Researcher: A tryptophan stands out on one helix of our target, 6-O-methylguanine DNA methyltransferase from Prosthecochloris sp. GSB1. The target sequence is: MSPPPGTFHEKVYDLVRIIPRGKVSTYGIIAERLSLRSAARMVGWALNRADLSSVPAHRVVNRNGELTGKMHFSGKETMRNMLEAEGIAFRPDGTVDLDRHLFLFD

The starting design is a 73-residue minibinder: NEAEEEAISIFWPIFQFLLRAKKKLDPKEVEKFINFLDDRVDKAKTPEEIIEVLKEIMKDPRYLELKEKEKNQ

Folding the sequences together gives this model.
């Protein structure tokens, strides 16, 4: 579904669409890019409503590389499987190897 | 969930105002208030608590003073 126009949701989704295949960003980085570091939880909430066919929400993880948004991805396909298909490496504890895959907005 | 969306809906106008104010007023003064807002939101644990913080922010004398200064620019 299309994002509501002119909203916080639309701003979040636009930033997430910039994240290239094979890279991830974090809720905190997105919030900081929107000029408010403490908005990270609201970024997560906005992403829970994303149309997954148009917003690559699977490319957003927490600051430790944990897949805290995986519950949003239905039982058909796991968030991890989507990231692995893009070549994302995971550490043994199940977190994304951020040293290799972190994308920073300029 | 409804509380999360309500929190976002209250937050977004406050955020948009603060961005405008940063351009029109003393950016150091506005940044102090943004840091205050950040600290208060960071301490809140639930969407309902965030809603309460944001409602308090809208009544805060410092916020109201910023709105008055911005209106008079």
């Amino acid at each position: 579904m299309s994002p509501p126009p002119g909203t916080f949701h639309e701003k979040v989704y636009d930033l997430v669409r910039i994240i290239p295949r094979g890279k991830v960003s974090t809720y905190g980085i997105i919030a900081e890019r929107l000029s408010l570091r403490s908005a990270a939880r609201m970024v997560g909430w906005a992403l829970n409503r994303a149309d997954l066919s148009s917003v690559p929400a699977h490319r957003v993880v927490n600051r430790n590389g944990e897949l805290t948004g995986k519950m949003h991805f239905s039982g058909k396909e796991t968030m991890r499987n989507m990231l692995e298909a893009e070549g994302i490496a995971f550490r043994p504890d199940g977190t994304v190897d951020l040293d290799r895959h972190l994308f920073l907005f300029d | 969930n409804e509380a999360e969306e309500e929190a976002i809906s209250i937050f977004w106008p406050i955020f948009q105002f603060l961005l405008r104010a940063k351009k029109k007023l003393d950016p150091k003064e506005v940044e102090k208030f943004i840091n205050f807002l950040d600290d208060r939101v960071d301490k809140a644990k639930t969407p309902e608590e965030i809603i309460e913080v944001l409602k308090e922010i809208m009544k805060d004398p410092r916020y109201l003073e910023l709105k008055e200064k911005e209106k008079n620019q």

Modeller: Every structure and outcome here is computed rather than measured, with each design judged at its predicted interface. Each mutant is made from the best design so far, the incumbent, and compared with it.

Researcher: Binder Glu5, in helix 1, hydrogen-bonds to target His9 and forms a salt bridge with Arg49. The backbone of binder Ala44, in a loop, bonds to target Arg41. Does E5V/A44S leave binding better or worse?

Modeller: Worse, by prediction. Ser44 keeps the backbone bond, but Val5 merely rests against target Arg49. Losing the glutamate's polar contacts is the likelier cause.

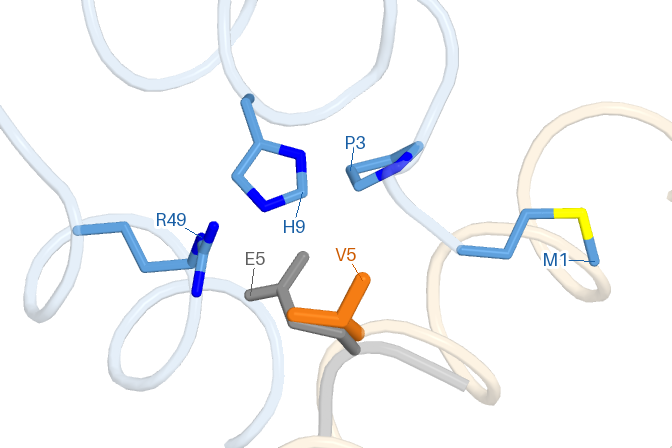
E5V near target His9 and Arg49, with the old side chain gray, the new one orange and target residues blue. Dashes in these pictures mark polar contacts in a single prediction; some don't hold up in repeat predictions, and the text doesn't count them.

Researcher: Binder Trp12, in helix 1, lies against target Thr7, Phe8 and Lys11 and bonds to the Gly6 backbone. Binder Pro47, in helix 3, touches target Trp45. Does W12L/P47I make the binder less effective?

Modeller: Yes, far less effective in the model. Ile47 still meets target Trp45, but Leu12 reaches only target Phe8. Leucine probably cannot replace the broad indole ring, though either mutation may contribute.

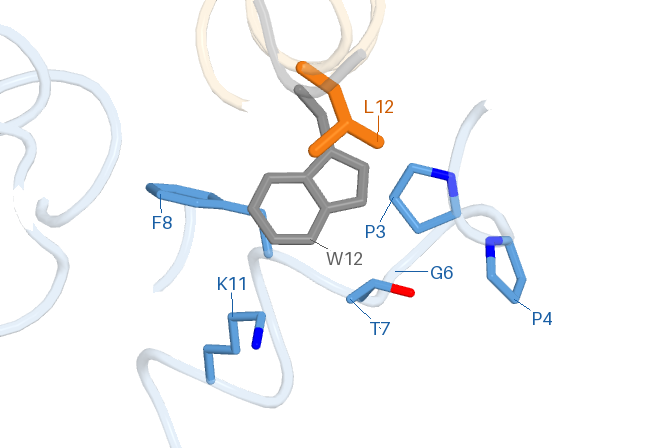
W12L beside target Gly6, Thr7, Phe8 and Lys11.

Researcher: What would you expect from E5R alone, replacing the binder's partner for target His9 and Arg49?

Modeller: Expect much weaker binding. Arg5 loses the bond to target His9 and puts positive charge beside Arg49, presumably turning attraction into repulsion. Binder Trp12 also loses its hydrogen bond.

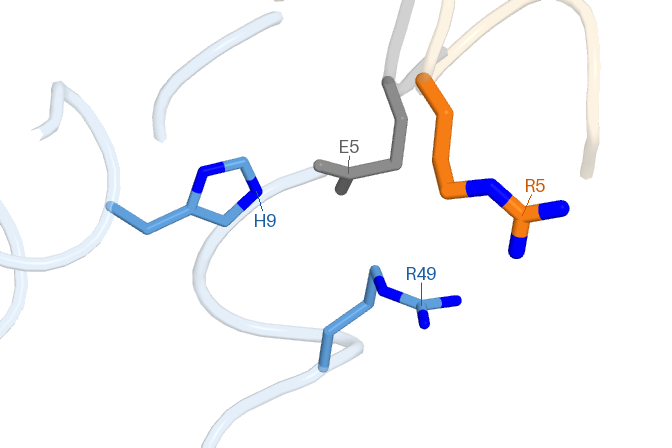
E5R with target His9 and Arg49.

Researcher: In binder helix 2, Ile34 has no lasting contact, while Asp38 touches target Leu36 and hydrogen-bonds to Ser38. Tell me whether I34K/D38N binds better or worse.

Modeller: Better, as predicted by the model, so it becomes the incumbent. Lys34 bonds to the backbone of target Ser35. Asn38 keeps the old contacts, touches target Arg37 and adds a bond to the Ser38 backbone. Both are hydrogen-bond donors, which plausibly suits this loop, but their effects cannot be separated.

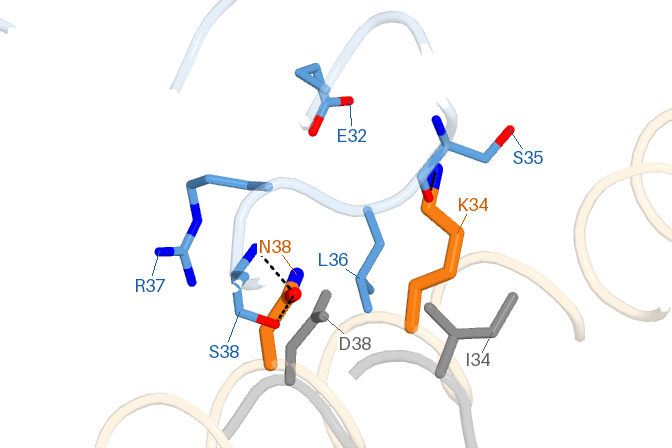
I34K/D38N along target Ser35, Leu36, Arg37 and Ser38.

Researcher: Binder Lys34 now bonds to target Ser35, and binder Asp42, also in helix 2, pairs with target Arg37. Is K34P/D42T less effective?

Modeller: Yes, predicted binding is weaker. Pro34 holds no contact, Thr42 only grazes target Ser38 and Arg41, and the binder shifts. The lost polar links probably matter, and proline may also strain the helix.

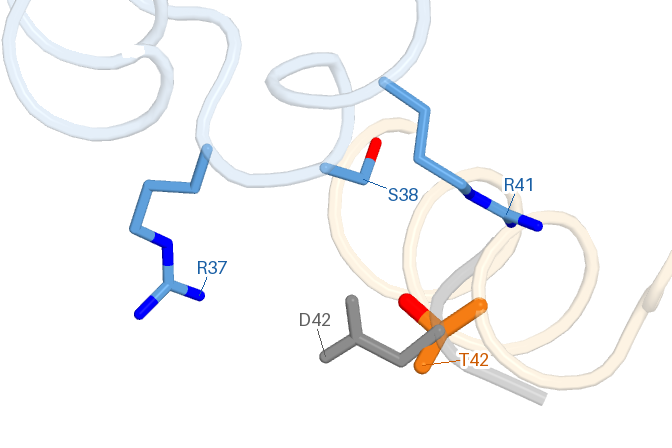
D42T near target Arg37, Ser38 and Arg41.

Researcher: Binder Ile8, in helix 1, sits among target Phe8, His9, Met42 and Trp45. What should I expect from I8L/K34S, which also replaces the lysine bonded to target Ser35?

Modeller: Expect much weaker binding. Leu8 keeps the same neighbours, but Ser34 makes no stable contact, and binder Asn38 loses its bond to the target Ser38 backbone. A looser hold on that loop may explain it, though leucine's shape could count too.

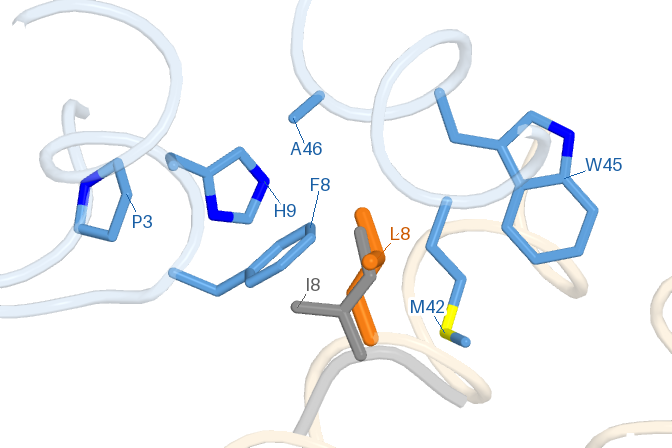
I8L among target Phe8, His9, Met42 and Trp45.

Researcher: Binder Leu19, in helix 1, brushes target Lys11 and Ser35, while binder Glu5 holds target His9 and Arg49. Is E5I/L19N better or worse than the incumbent?

Modeller: Worse, in the prediction. Ile5 only leans on target Arg49, Asn19 has no regular partner, and the binder moves. Again I suspect the missing carboxylate.

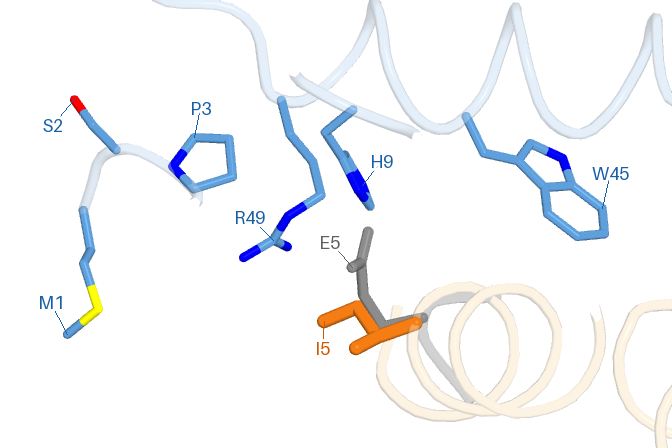
E5I near target His9, Trp45 and Arg49.

Researcher: Binder Asp42 pairs with target Arg37, and the binder's Ala44 backbone bonds to target Arg41. Does D42N/A44K weaken binding?

Modeller: Yes, modelled binding weakens. Lys44 keeps the backbone bond, while Asn42 touches target Ser38 without the salt bridge. Extra net positive charge may be unwelcome beside these arginines.

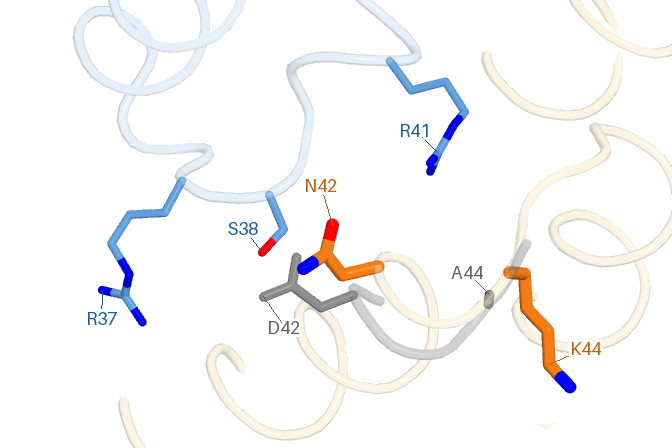
D42N/A44K beside target Arg37, Ser38 and Arg41.

Researcher: Binder Ala7, in helix 1, skims target Met42 and Trp45, and binder Pro47 rests on that tryptophan. What would you expect from A7N/P47L?

Modeller: Expect far weaker binding. The mutant has no reliable placement on the target, so there are no contacts to explain why.

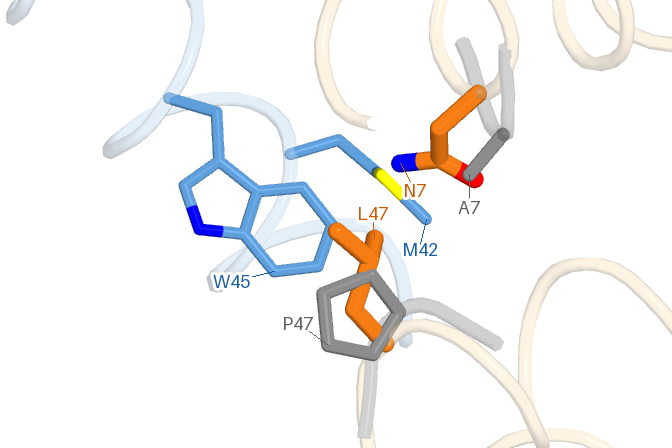
A7N/P47L with target Met42 and Trp45.

Researcher: Binder Phe11, in helix 1, contacts target Phe8, Leu36, Ala39 and Met42. Binder Leu19 grazes target Lys11 and Ser35. Does F11I/L19E leave binding better or worse?

Modeller: Better, by prediction, and this is the new incumbent. Ile11 keeps target Leu36 and Met42, while Glu19 hardly reaches target Ser35. The binder shifts, and its Trp12 regains the bond to target Gly6, absent since I34K/D38N. A smaller side chain may let the helix settle, though neither mutation is isolated.

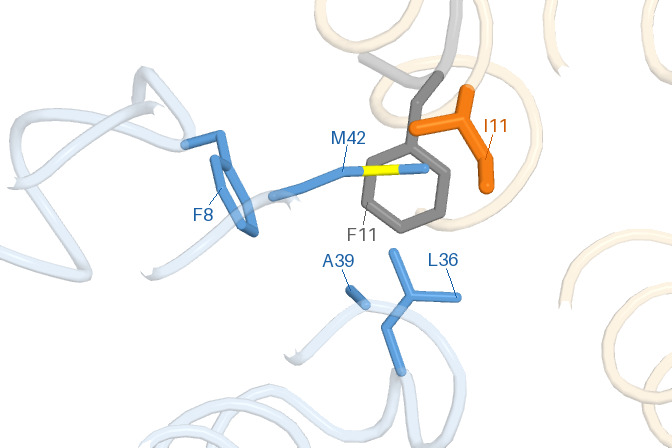
F11I among target Phe8, Leu36, Ala39 and Met42.

Researcher: Binder Glu4, in helix 1, lies against target Trp45 and hydrogen-bonds to it. Binder Pro47 touches it too. Is E4V/P47F less effective?

Modeller: Yes, far less in the model. Val4 still touches target Trp45, but Phe47 lies on target Arg41 and Met42 instead. Binder Glu5 trades its bond to target His9 for one to Trp45. The pair seems to disturb the fit around that tryptophan.

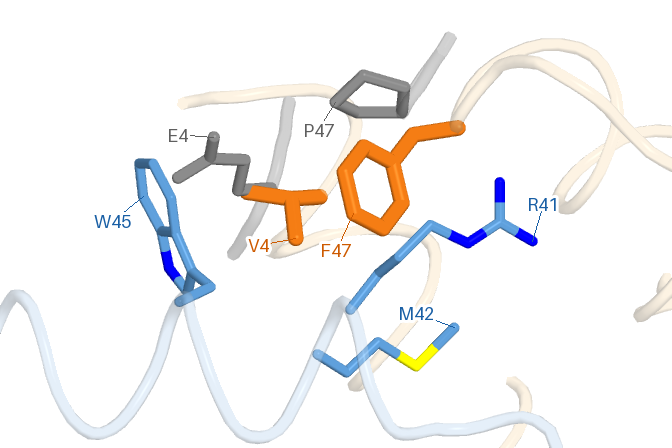
E4V/P47F around target Arg41, Met42 and Trp45.

Researcher: What would you expect from E4Y alone, replacing that same partner of target Trp45?

Modeller: Expect roughly unchanged binding, so the incumbent stays. Tyr4 spreads across target Arg41, Met42 and Trp45, while binder Ile8 and Pro47 lose touch with that tryptophan. Gains and losses may cancel.

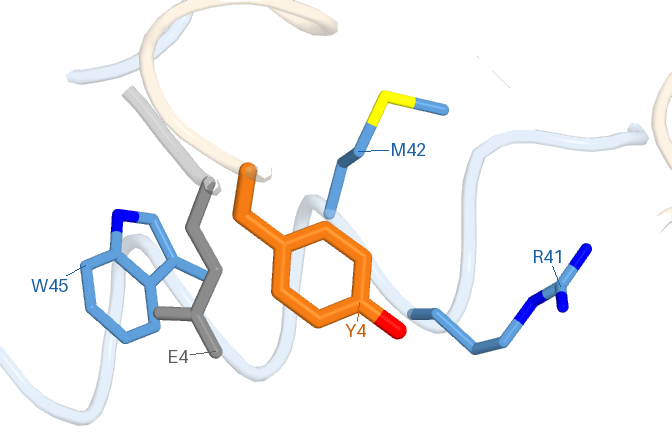
E4Y beside target Arg41, Met42 and Trp45.

Researcher: Binder Ile8 still meets target Phe8, His9, Met42 and Trp45, and binder Asp42 now touches target Ser38. Is I8L/D42L better or worse?

Modeller: Predicted binding is worse. Both new residues keep the same neighbours, so the contacts do not explain it.

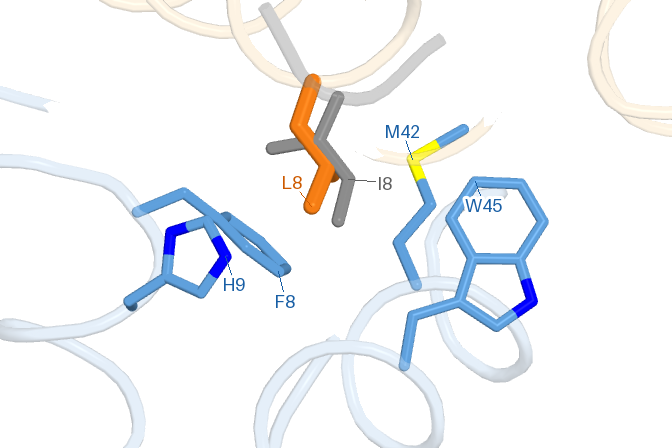
I8L with target Phe8, His9, Met42 and Trp45.

Researcher: Binder Ala44 bonds to target Arg41 through its backbone. Does A44T make the binder less effective?

Modeller: No, about equally effective in the model, and it is not carried forward. Thr44 adds a side-chain bond to target Arg41, which may gain little in competition with water.

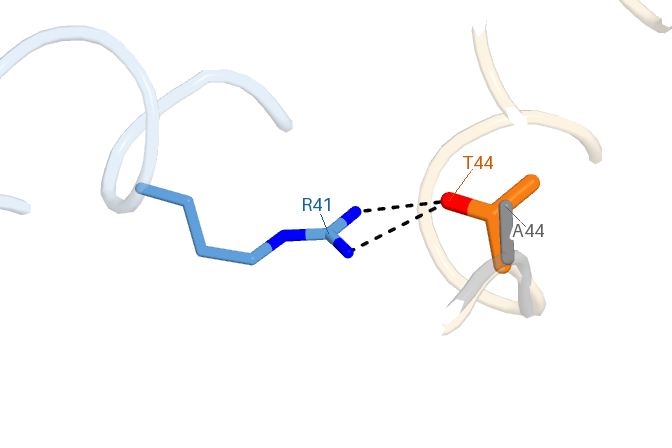
A44T next to target Arg41.

Researcher: What about I8L/D42E, again changing binder Ile8, between target Phe8 and Trp45, and binder Asp42, against target Ser38?

Modeller: Expect weaker binding, likely. Leu8 keeps its neighbours, and Glu42 touches target Ser38 and forms a salt bridge with Arg37, so no obvious defect appears. Every mutant containing I8L falls behind, suggesting that isoleucine's shape fits better, although I8L never appears alone.

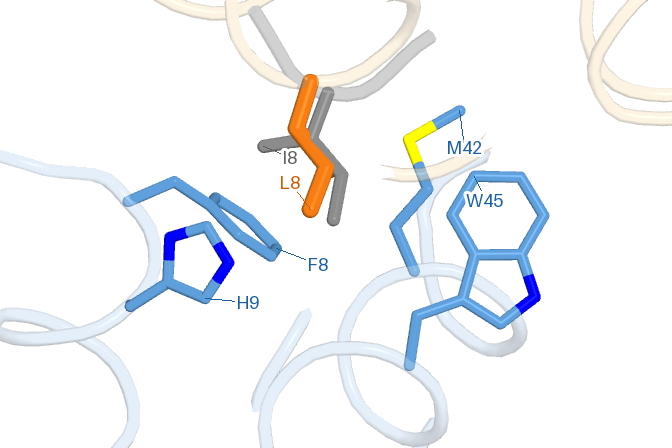
I8L amid target Phe8, His9, Met42 and Trp45.

Researcher: Binder Glu4 bonds to target Trp45, and binder Glu5 to target His9 and Arg49. Tell me whether E4A/E5V binds better or worse.

Modeller: Far worse, by prediction. Ala4 and Val5 still touch target Trp45 and Arg49 respectively, but the polar bonds are gone. Less coverage of the tryptophan may compound the loss of binder Glu5.

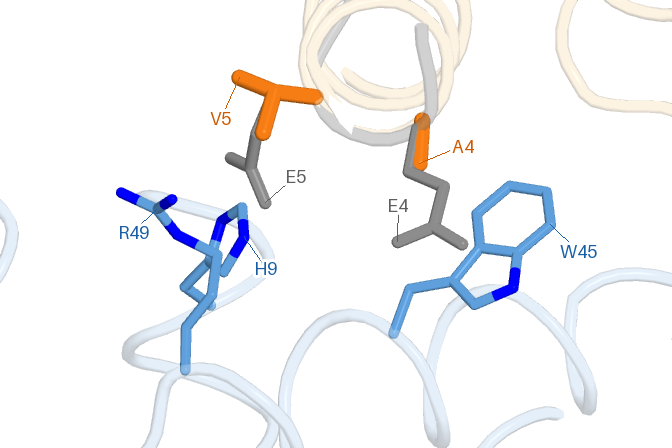
E4A/E5V near target His9, Trp45 and Arg49.

Researcher: Binder Phe15, in helix 1, lies along target Leu34, Ser35 and Leu36. Does F15I render the binder less effective?

Modeller: No, more effective in the model, so it becomes the incumbent. Ile15 contacts target Phe8 and Leu36. Binder Leu18 now reaches target Leu36, and binder Glu19 bonds to target Ser35, although binder Glu4 loses its hydrogen bond. The compact side chain probably lets the helix sit closer to the loop.

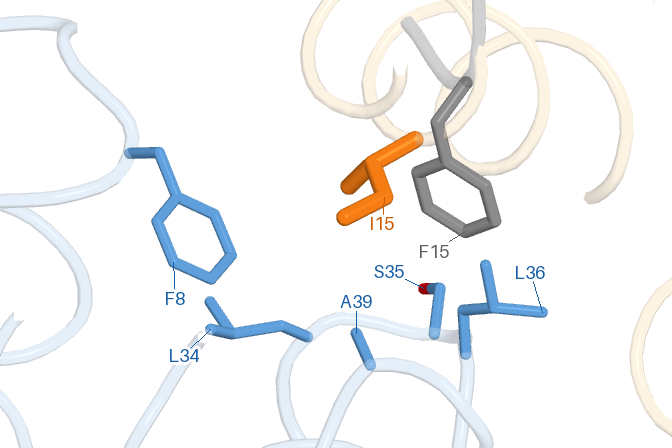
F15I among target Phe8, Leu34, Ser35 and Leu36.

Researcher: With binder Ile15 on target Phe8 and Leu36, and binder Glu19 bonded to target Ser35, what would you expect from I15A/E19F?

Modeller: Expect weaker binding. Ala15 keeps only target Leu36, and Phe19 just brushes target Ser35. Alanine is probably too small, and phenylalanine cannot supply the hydrogen bond.

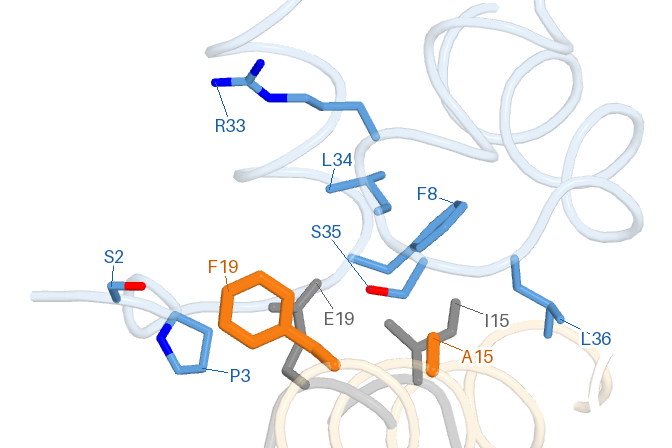
I15A/E19F beside target Phe8, Ser35 and Leu36.

Researcher: Binder Lys45, in the loop, grazes target Arg41, and binder Ile50, in helix 3, contacts target Arg41 and Trp45. Is K45Y/I50M better or worse?

Modeller: Neither; predicted binding looks about equal, and the incumbent stays. Tyr45 rests on target Arg41 and Met50 moves to target Met42. Binder Glu19 and Val41 lose their hydrogen bonds, perhaps offsetting the new packing.

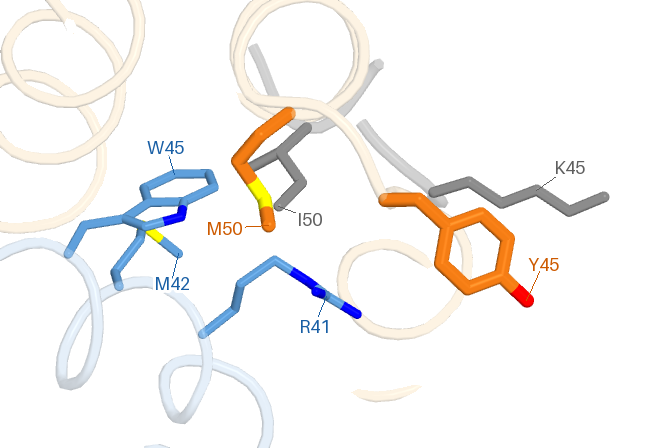
K45Y/I50M near target Arg41, Met42 and Trp45.

Researcher: Which design comes out best overall?

Modeller: The one carrying F11I/F15I/L19E/I34K/D38N, predicted to bind far better than the start: NEAEEEAISIIWPIIQFLERAKKKLDPKEVEKFKNFLNDRVDKAKTPEEIIEVLKEIMKDPRYLELKEKEKNQ

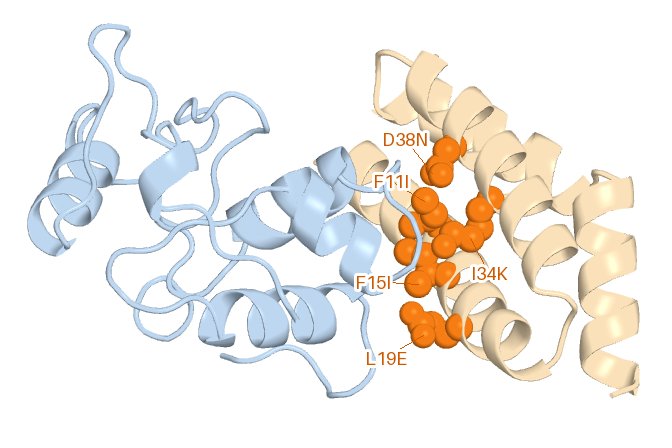
The final complex, with the target pale blue, the binder pale orange and side chains that differ from the start as orange spheres.

Researcher: What does this target want from a binder?

Modeller: The predictions favor a hydrophobic face on binder helix 1, with compact, branched Ile8, Ile11 and Ile15 covering target Phe8, Leu36 and Met42. Beside them belong a broad ring at binder position 12, near target Gly6 through Phe8, and an acid at position 5 for target His9 and Arg49.

Along the target loop from Ser35 to Ser38, they favor polar partners: binder Glu19, the donors Lys34 and Asn38, and Asp42 facing target Arg37. Binder Val41 and Ala44 hold target Arg41 through their backbones, while binder Glu4, Pro47 and Ile50 cover target Trp45. Tyrosine at binder position 4 and threonine at 44 are tolerated without gain.

The clearest thing to avoid is positive charge at binder position 5. Less certainly, since the evidence comes from paired mutations, the predictions also disfavor making that position hydrophobic, shrinking Trp12, cutting position 15 to alanine, putting leucine at 8, enlarging Pro47, or replacing Lys34 or Asp42.